Engineer: The binder covers a helical face and neighbouring loops of a response regulatory domain-containing protein from Nitrososphaerota, where acidic side chains border a hydrophobic patch.

The target sequence is: MGKTVLVVEDDLDLIGIYREILELYDFDVKTAVNGKEGVEKFIECKPSLVIMDGDMPILDGYQAFKQIKETDKDANVVIVTGFSEFEPKNVEAIKQGLIKVISKPLGVDELIALAKKYSEISV

The starting minibinder is: SLSVEEQEREAFEELRRFVRGDPRKSAVFQRHAPGLRRLMRRALEERLTQAEFLREARRIARDESRRDQPEAMLIAYEAFKLVERQRRQ

Backbone model:
């Protein structure tokens, strides 16, 4: 079975583009449109990688990351953020085990490289 | 405030910086730059929505390979966000 990537993103056009990319490279994709749904989906499917939008309303990606880490300290989470500059919350998240913060949008090659690295799938 | 022409130039130059250093993004951008720039200008003038912009961008990039079409769409997404930023100023 392919490894599962969870994409948590409230912009439906962007989530659609990311899904198209990942499916083209034969990853299983689950999606969530807010942080609360993202945490629920993480618990349900235990994805090998989470691509988390940092700029979501309601439960933002940093709050969702913290909840995911409380559930599974080994969770692989990357936060993708729009026009935000470096902030103390990015430094704190890295200290708490976030893989990295990436400027939105995450490009095709980097998305696939992350998905492969954390899924350890040989194709 | 900036004219539409100045807004377009500023947004397009920032988009060029966005793709710099990424060979795939740069190659896709170069193939579609004139059409995308015209679309960005139109979006400023007509206040296109994101869905309208991305639909037109997909049409512009319809002949791209399956691998490069999603990259074209990511570039278009960023282009629209830059247009949005200009419209807020």
């Amino acid at each position: 079975m392919g490894k599962t990537v969870l994409v948590v993103e409230d912009d439906l056009d962007l989530i659609g583009i990311y899904r198209e990319i990942l499916e083209l490279y034969d990853f299983d994709v689950k999606t969530a449109v807010n942080g609360k749904e993202g945490v629920e989906k993480f618990i349900e499917c235990k994805p090998s990688l989470v691509i988390m939008d940092g700029d979501m309303p309601i439960l933002d990606g940093y709050q969702a990351f913290k909840q995911i880490k409380e559930t599974d300290k080994d969770a692989n989470v990357v936060i993708v953020t729009g026009f935000s500059e470096f902030e103390p919350k990015n430094v704190e998240a890295i200290k708490q085990g976030l893989i990295k913060v990436i400027s939105k949008p995450l490009g095709v090659d980097e998305l696939i490289a992350l998905a492969k690295k954390y899924s350890e799938i040989s194709v | 405030s900036l004219s539409v022409e100045e807004q377009e130039r500023e947004a397009f130059e920032e988009l060029r910086r966005f793709v710099r250093g990424d060979p795939r993004k740069s190659a896709v951008f170069q193939r579609h730059a004139p059409g995308l720039r015209r679309l960005m200008r139109r979006a400023l003038e007509e206040r296109l929505t994101q869905a309208e912009f991305l639909r037109e961008a997909r049409r512009i990039a319809r002949d791209e390979s399956r691998r490069d079409q999603p990259e074209a769409m990511l570039i278009a997404y960023e282009a629209f966000k830059l247009v949005e930023r200009q419209r807020r100023q």

Analyst: Every structure and outcome here is computed rather than measured, with each replacement judged by how a model rates the predicted interface.

Engineer: What does R66K do in the binder's helix 4?

Analyst: The variant ranks about level with the start. Arginine and lysine both only graze target L24, so R66 stays.

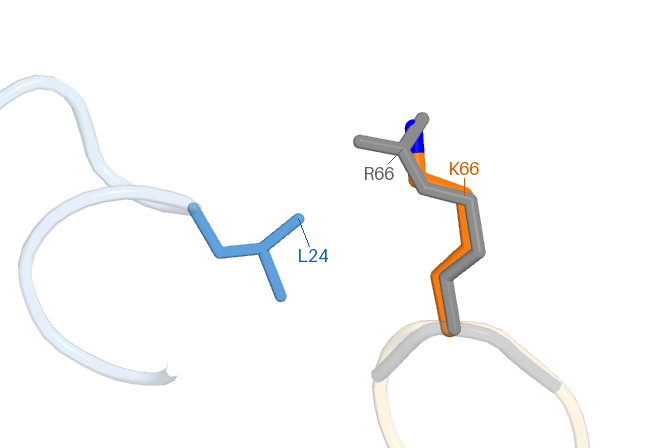
R66K beside target L24, with the old side chain gray, the new one orange and target residues blue. Throughout, dashed lines are the polar contacts of just the one model drawn; some don't hold up in repeat predictions, and the text doesn't count them.

Engineer: And R24K, in helix 2?

Analyst: The ranking hardly moves. Lysine gives up arginine's packing against target D109 but keeps the salt bridge.

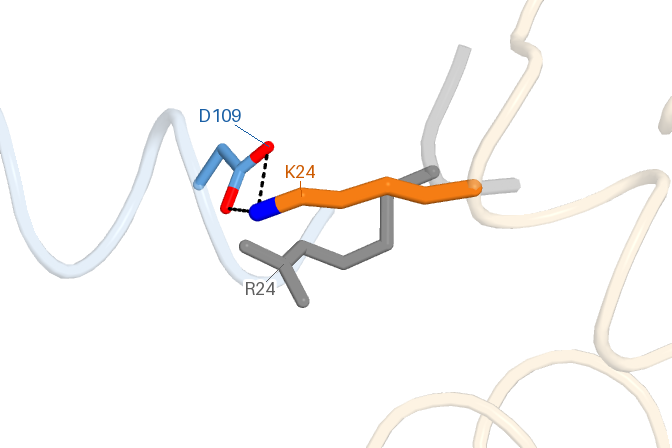
R24K with target D109.

Engineer: What about Q50M in helix 3 with L74A in helix 4?

Analyst: That ranks far lower. Binder Q50 hydrogen-bonds to target D11 and D13, while binder L74 rests on target I17, I21 and G107. The variant cannot be placed reliably; losing either the polar amide or the hydrophobic bulk could be responsible.

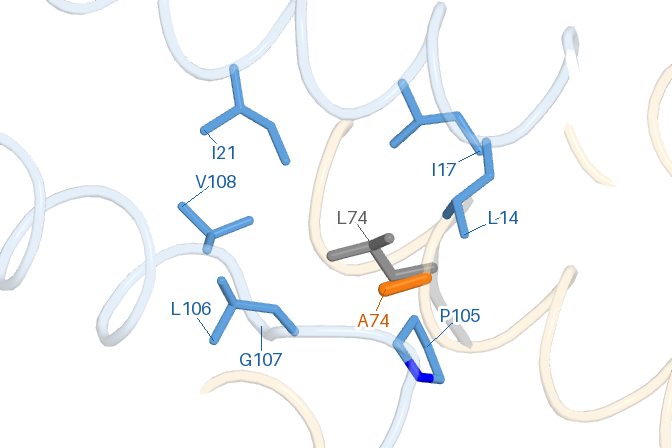
L74A laid onto the earlier pose, near target I17, I21 and G107.

Engineer: Suppose R24H comes with R85W, in helix 4.

Analyst: The calculation has no real preference. Histidine loses the bridge to target D109, and tryptophan loses a glancing contact with target F83. Neither contact seems essential.

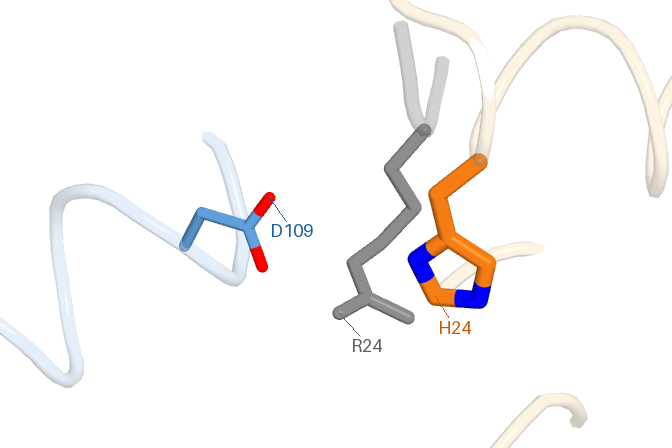
R24H with target D109.

Engineer: How does E71T fare, in helix 4?

Analyst: It is strongly disfavored by the calculation. Binder E71 lies against target V108 and hydrogen-bonds to its backbone. Threonine may be too short to do that, though the variant yields no dependable pose to check.

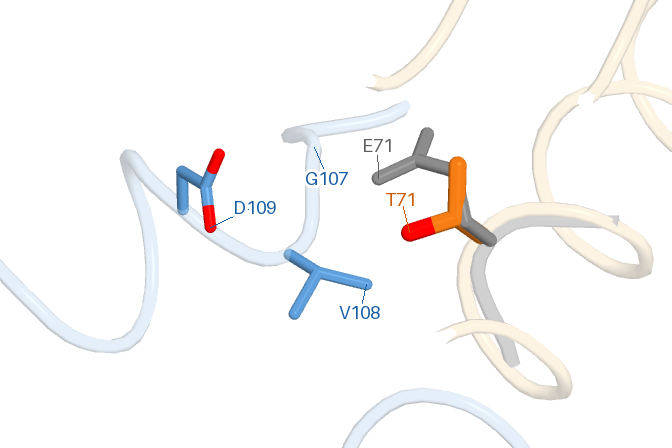
E71T laid onto the earlier pose, with target G107, V108 and D109.

Engineer: And R58Y in helix 3 with Y77M in helix 4?

Analyst: The pair is predicted to bind far more weakly, and its placement is uncertain. Binder R58 forms a salt bridge with target E20, while binder Y77 hydrogen-bonds to target D11 and leans on L14. Both the charge and the hydroxyl go, so the blame cannot be divided.

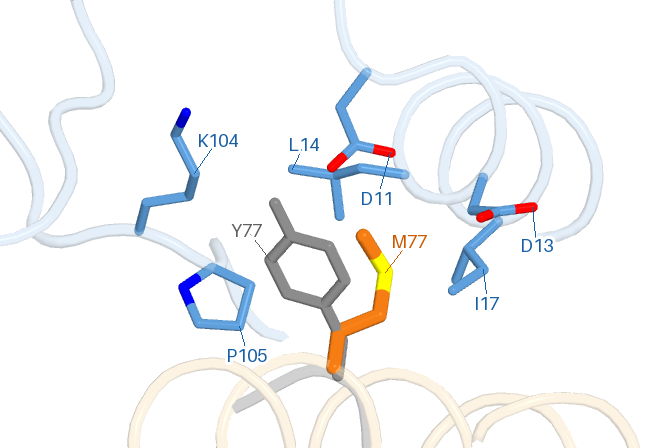
Y77M laid onto the earlier pose, near target D11, L14 and I17.

Engineer: What if R58H accompanies R85W?

Analyst: It ranks lower. Neither new side chain holds a steady contact with the target. Since R85W is tolerated alongside R24H, the lost bridge to target E20 is the likelier cause.

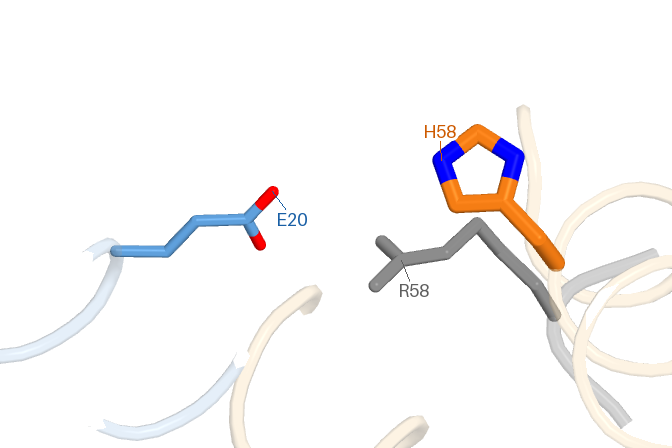
R58H with target E20.

Engineer: What happens with A51M, in helix 3?

Analyst: It ranks much worse. Alanine just brushes target D13, whereas methionine brushes target L14 and I17 in a different pose. The original arrangement probably lacks room for it.

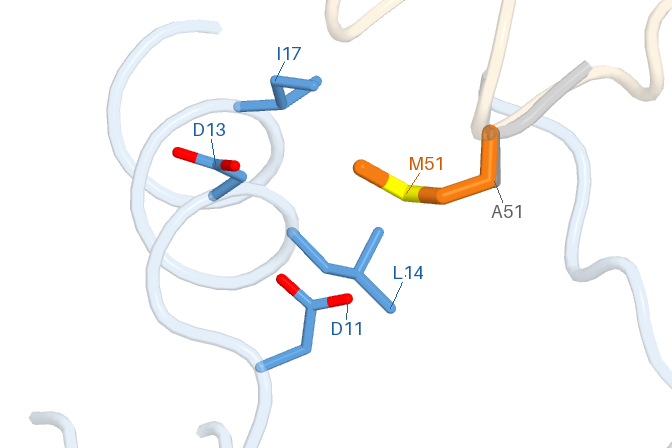
A51M near target D13, L14 and I17, with the old binder laid onto the new pose.

Engineer: How about Q50K with E71Y?

Analyst: Predicted binding is weaker. Lysine forms salt bridges with target D11 and D13, and tyrosine hydrogen-bonds to target Y25 instead of the V108 backbone. But binder R58 and K81 lose their bridges to target E20 and D11, and binder L74 leaves target I21, which may outweigh the gains.

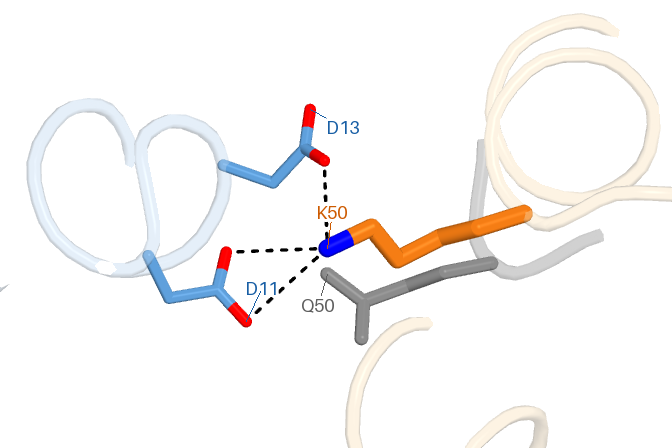
Q50K with target D11 and D13.

Engineer: And F18V, in helix 1?

Analyst: That ranks far lower. Phenylalanine sits against target P105, while the smaller valine makes no lasting contact. The pose shifts and binder Y77 stops packing against target D11, suggesting that contact from position 18 helps seat the binder.

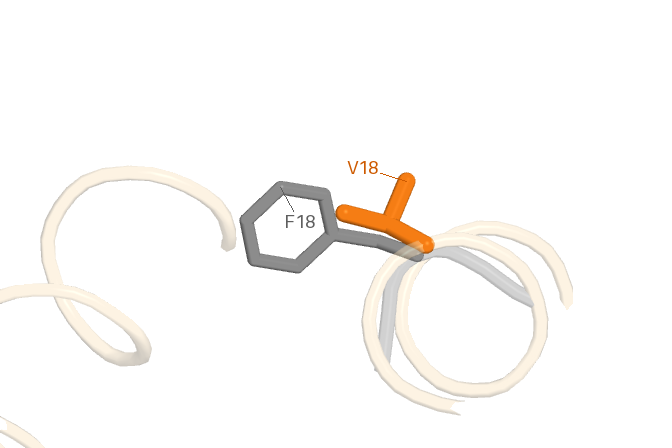
F18V, with the old binder laid onto the new pose.

Engineer: What does Y77N do?

Analyst: The calculation strongly disfavors it. In a different pose, asparagine meets target G107, V108 and D109 instead of D11 and L14. The ring apparently helps hold this design in place. The start remains the best design so far.

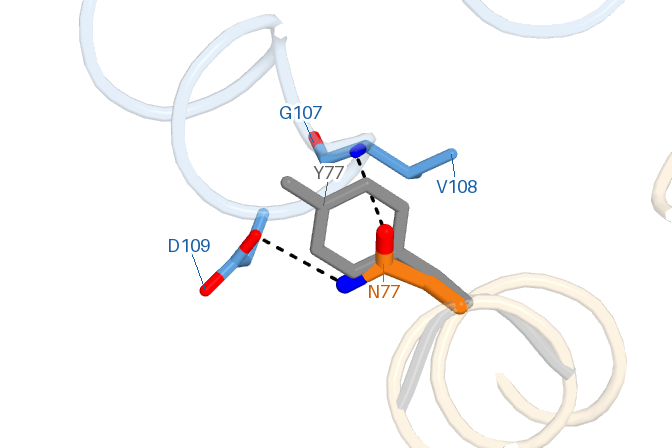
Y77N near target G107, V108 and D109, with the old binder laid onto the new pose.

Engineer: What about K25Q in helix 2 with E78F in helix 4?

Analyst: It ranks higher and becomes the best design so far. Binder position 25 only skims the target either way. Glutamate at 78 grazes target K104 and P105, whereas phenylalanine settles against L14 and P105. Covering that hydrophobic surface plausibly helps, though neither replacement is tested alone. Binder Y77 also gains target I17, while binder L74 loses target I21.

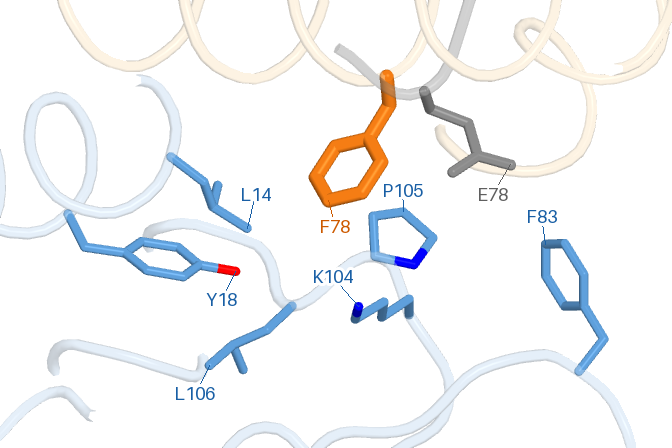
E78F among target L14, F83, K104 and P105.

Engineer: On that design, what do R24H and E71Q do?

Analyst: The rank is essentially unchanged, so neither is kept. Histidine gives up a hydrogen bond to target Y25 and the D109 bridge. Glutamine preserves the packing against target V108, hinting that shape matters more than charge at binder position 71.

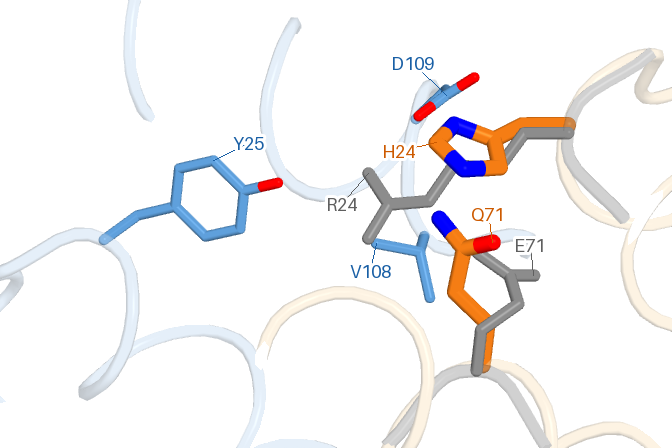
E71Q and R24H with target Y25, V108 and D109.

Engineer: And P70L, in helix 4?

Analyst: It is predicted to bind more tightly and is carried forward. Proline contacts target I21; leucine covers E20 too and may suit the helix better. Binder R66 now pairs with target E20, and binder R67 engages target V108 and D109. Binder R24 loses its bridge, and binder Y77 leaves target I17.

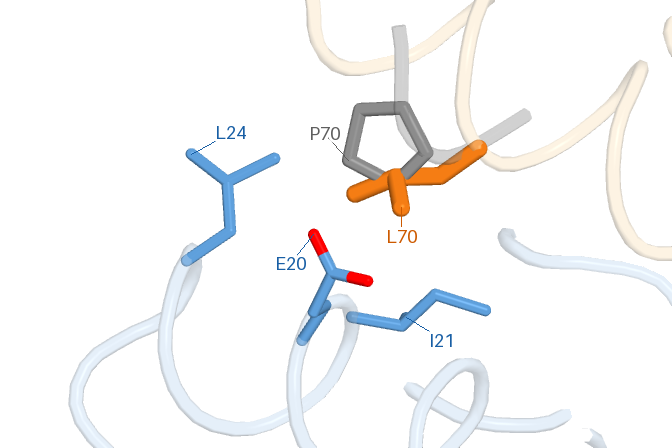
P70L with target E20, I21 and L24.

Engineer: How do L74N and Y77L fare together?

Analyst: They rank about even with the best design so far and are not kept. Asparagine trades packing against target I17, Y18, I21 and G107 for a hydrogen bond to the L106 backbone. Leucine loses the bond to target D11 but covers D13, L14 and I17, perhaps compensating. Binder F18 also moves from target P105 to S103, with binder V19 taking its place.

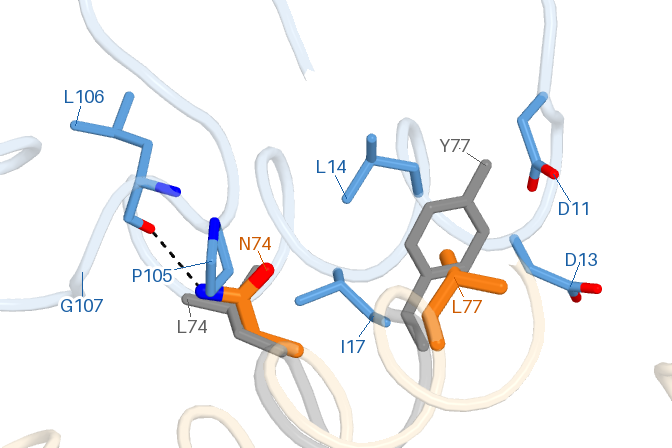
L74N and Y77L with target D11, L14, I17 and L106.

Engineer: What about F18K with Y77N?

Analyst: The calculation favors this variant, and both replacements are kept. Lysine exchanges packing against target P105 for a salt bridge with E85 and hydrogen bonds to S103 and the G82 backbone. Asparagine keeps the hydrogen bond to target D11 and contact with L14, while binder Q25 gains a bond to the target's P105 backbone. Y77N alone ranks far worse in the starting design, so its effect seems to depend on lysine or the earlier replacements.

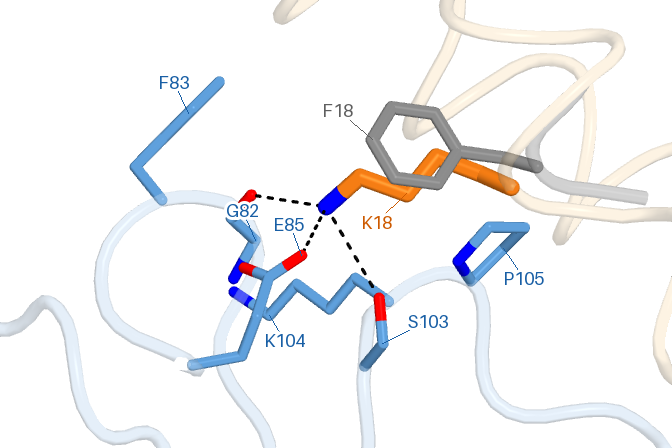
F18K with target G82, E85, S103 and P105.

Engineer: Which design is best overall?

Analyst: The one carrying F18K, K25Q, P70L, Y77N and E78F, which ranks far higher than the start and has a confidently predicted interface.

Its sequence is: SLSVEEQEREAFEELRRKVRGDPRQSAVFQRHAPGLRRLMRRALEERLTQAEFLREARRIARDESRRDQLEAMLIANFAFKLVERQRRQ

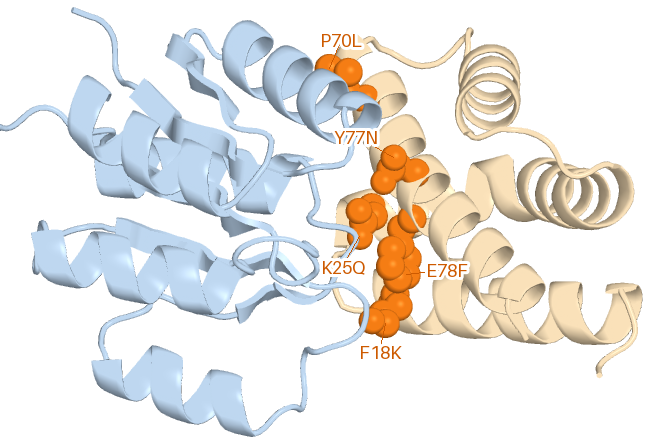
The final complex, with the target pale blue, the binder pale orange and side chains that differ from the start as orange spheres.

Engineer: So what does this target want from a binder?

Analyst: The predictions favor hydrophobic side chains along helix 4: binder L70, M73 and L74 over target I17 and I21, and binder F78 against target F83 and P105. Around these, they favor polar or positive partners for the target's acids: binder Q50, N77 and K81 for target D11, binder K18 for target E85, and arginines for target E20 and D109. Binder position 71 suits glutamate or glutamine against target V108, while position 24 is permissive.

They disfavor methionine's bulk at binder position 51 and short, branched side chains at 18 and 71. Smaller residues at 74 or 77 are best avoided without support elsewhere, since they hold up only in variants with added contacts.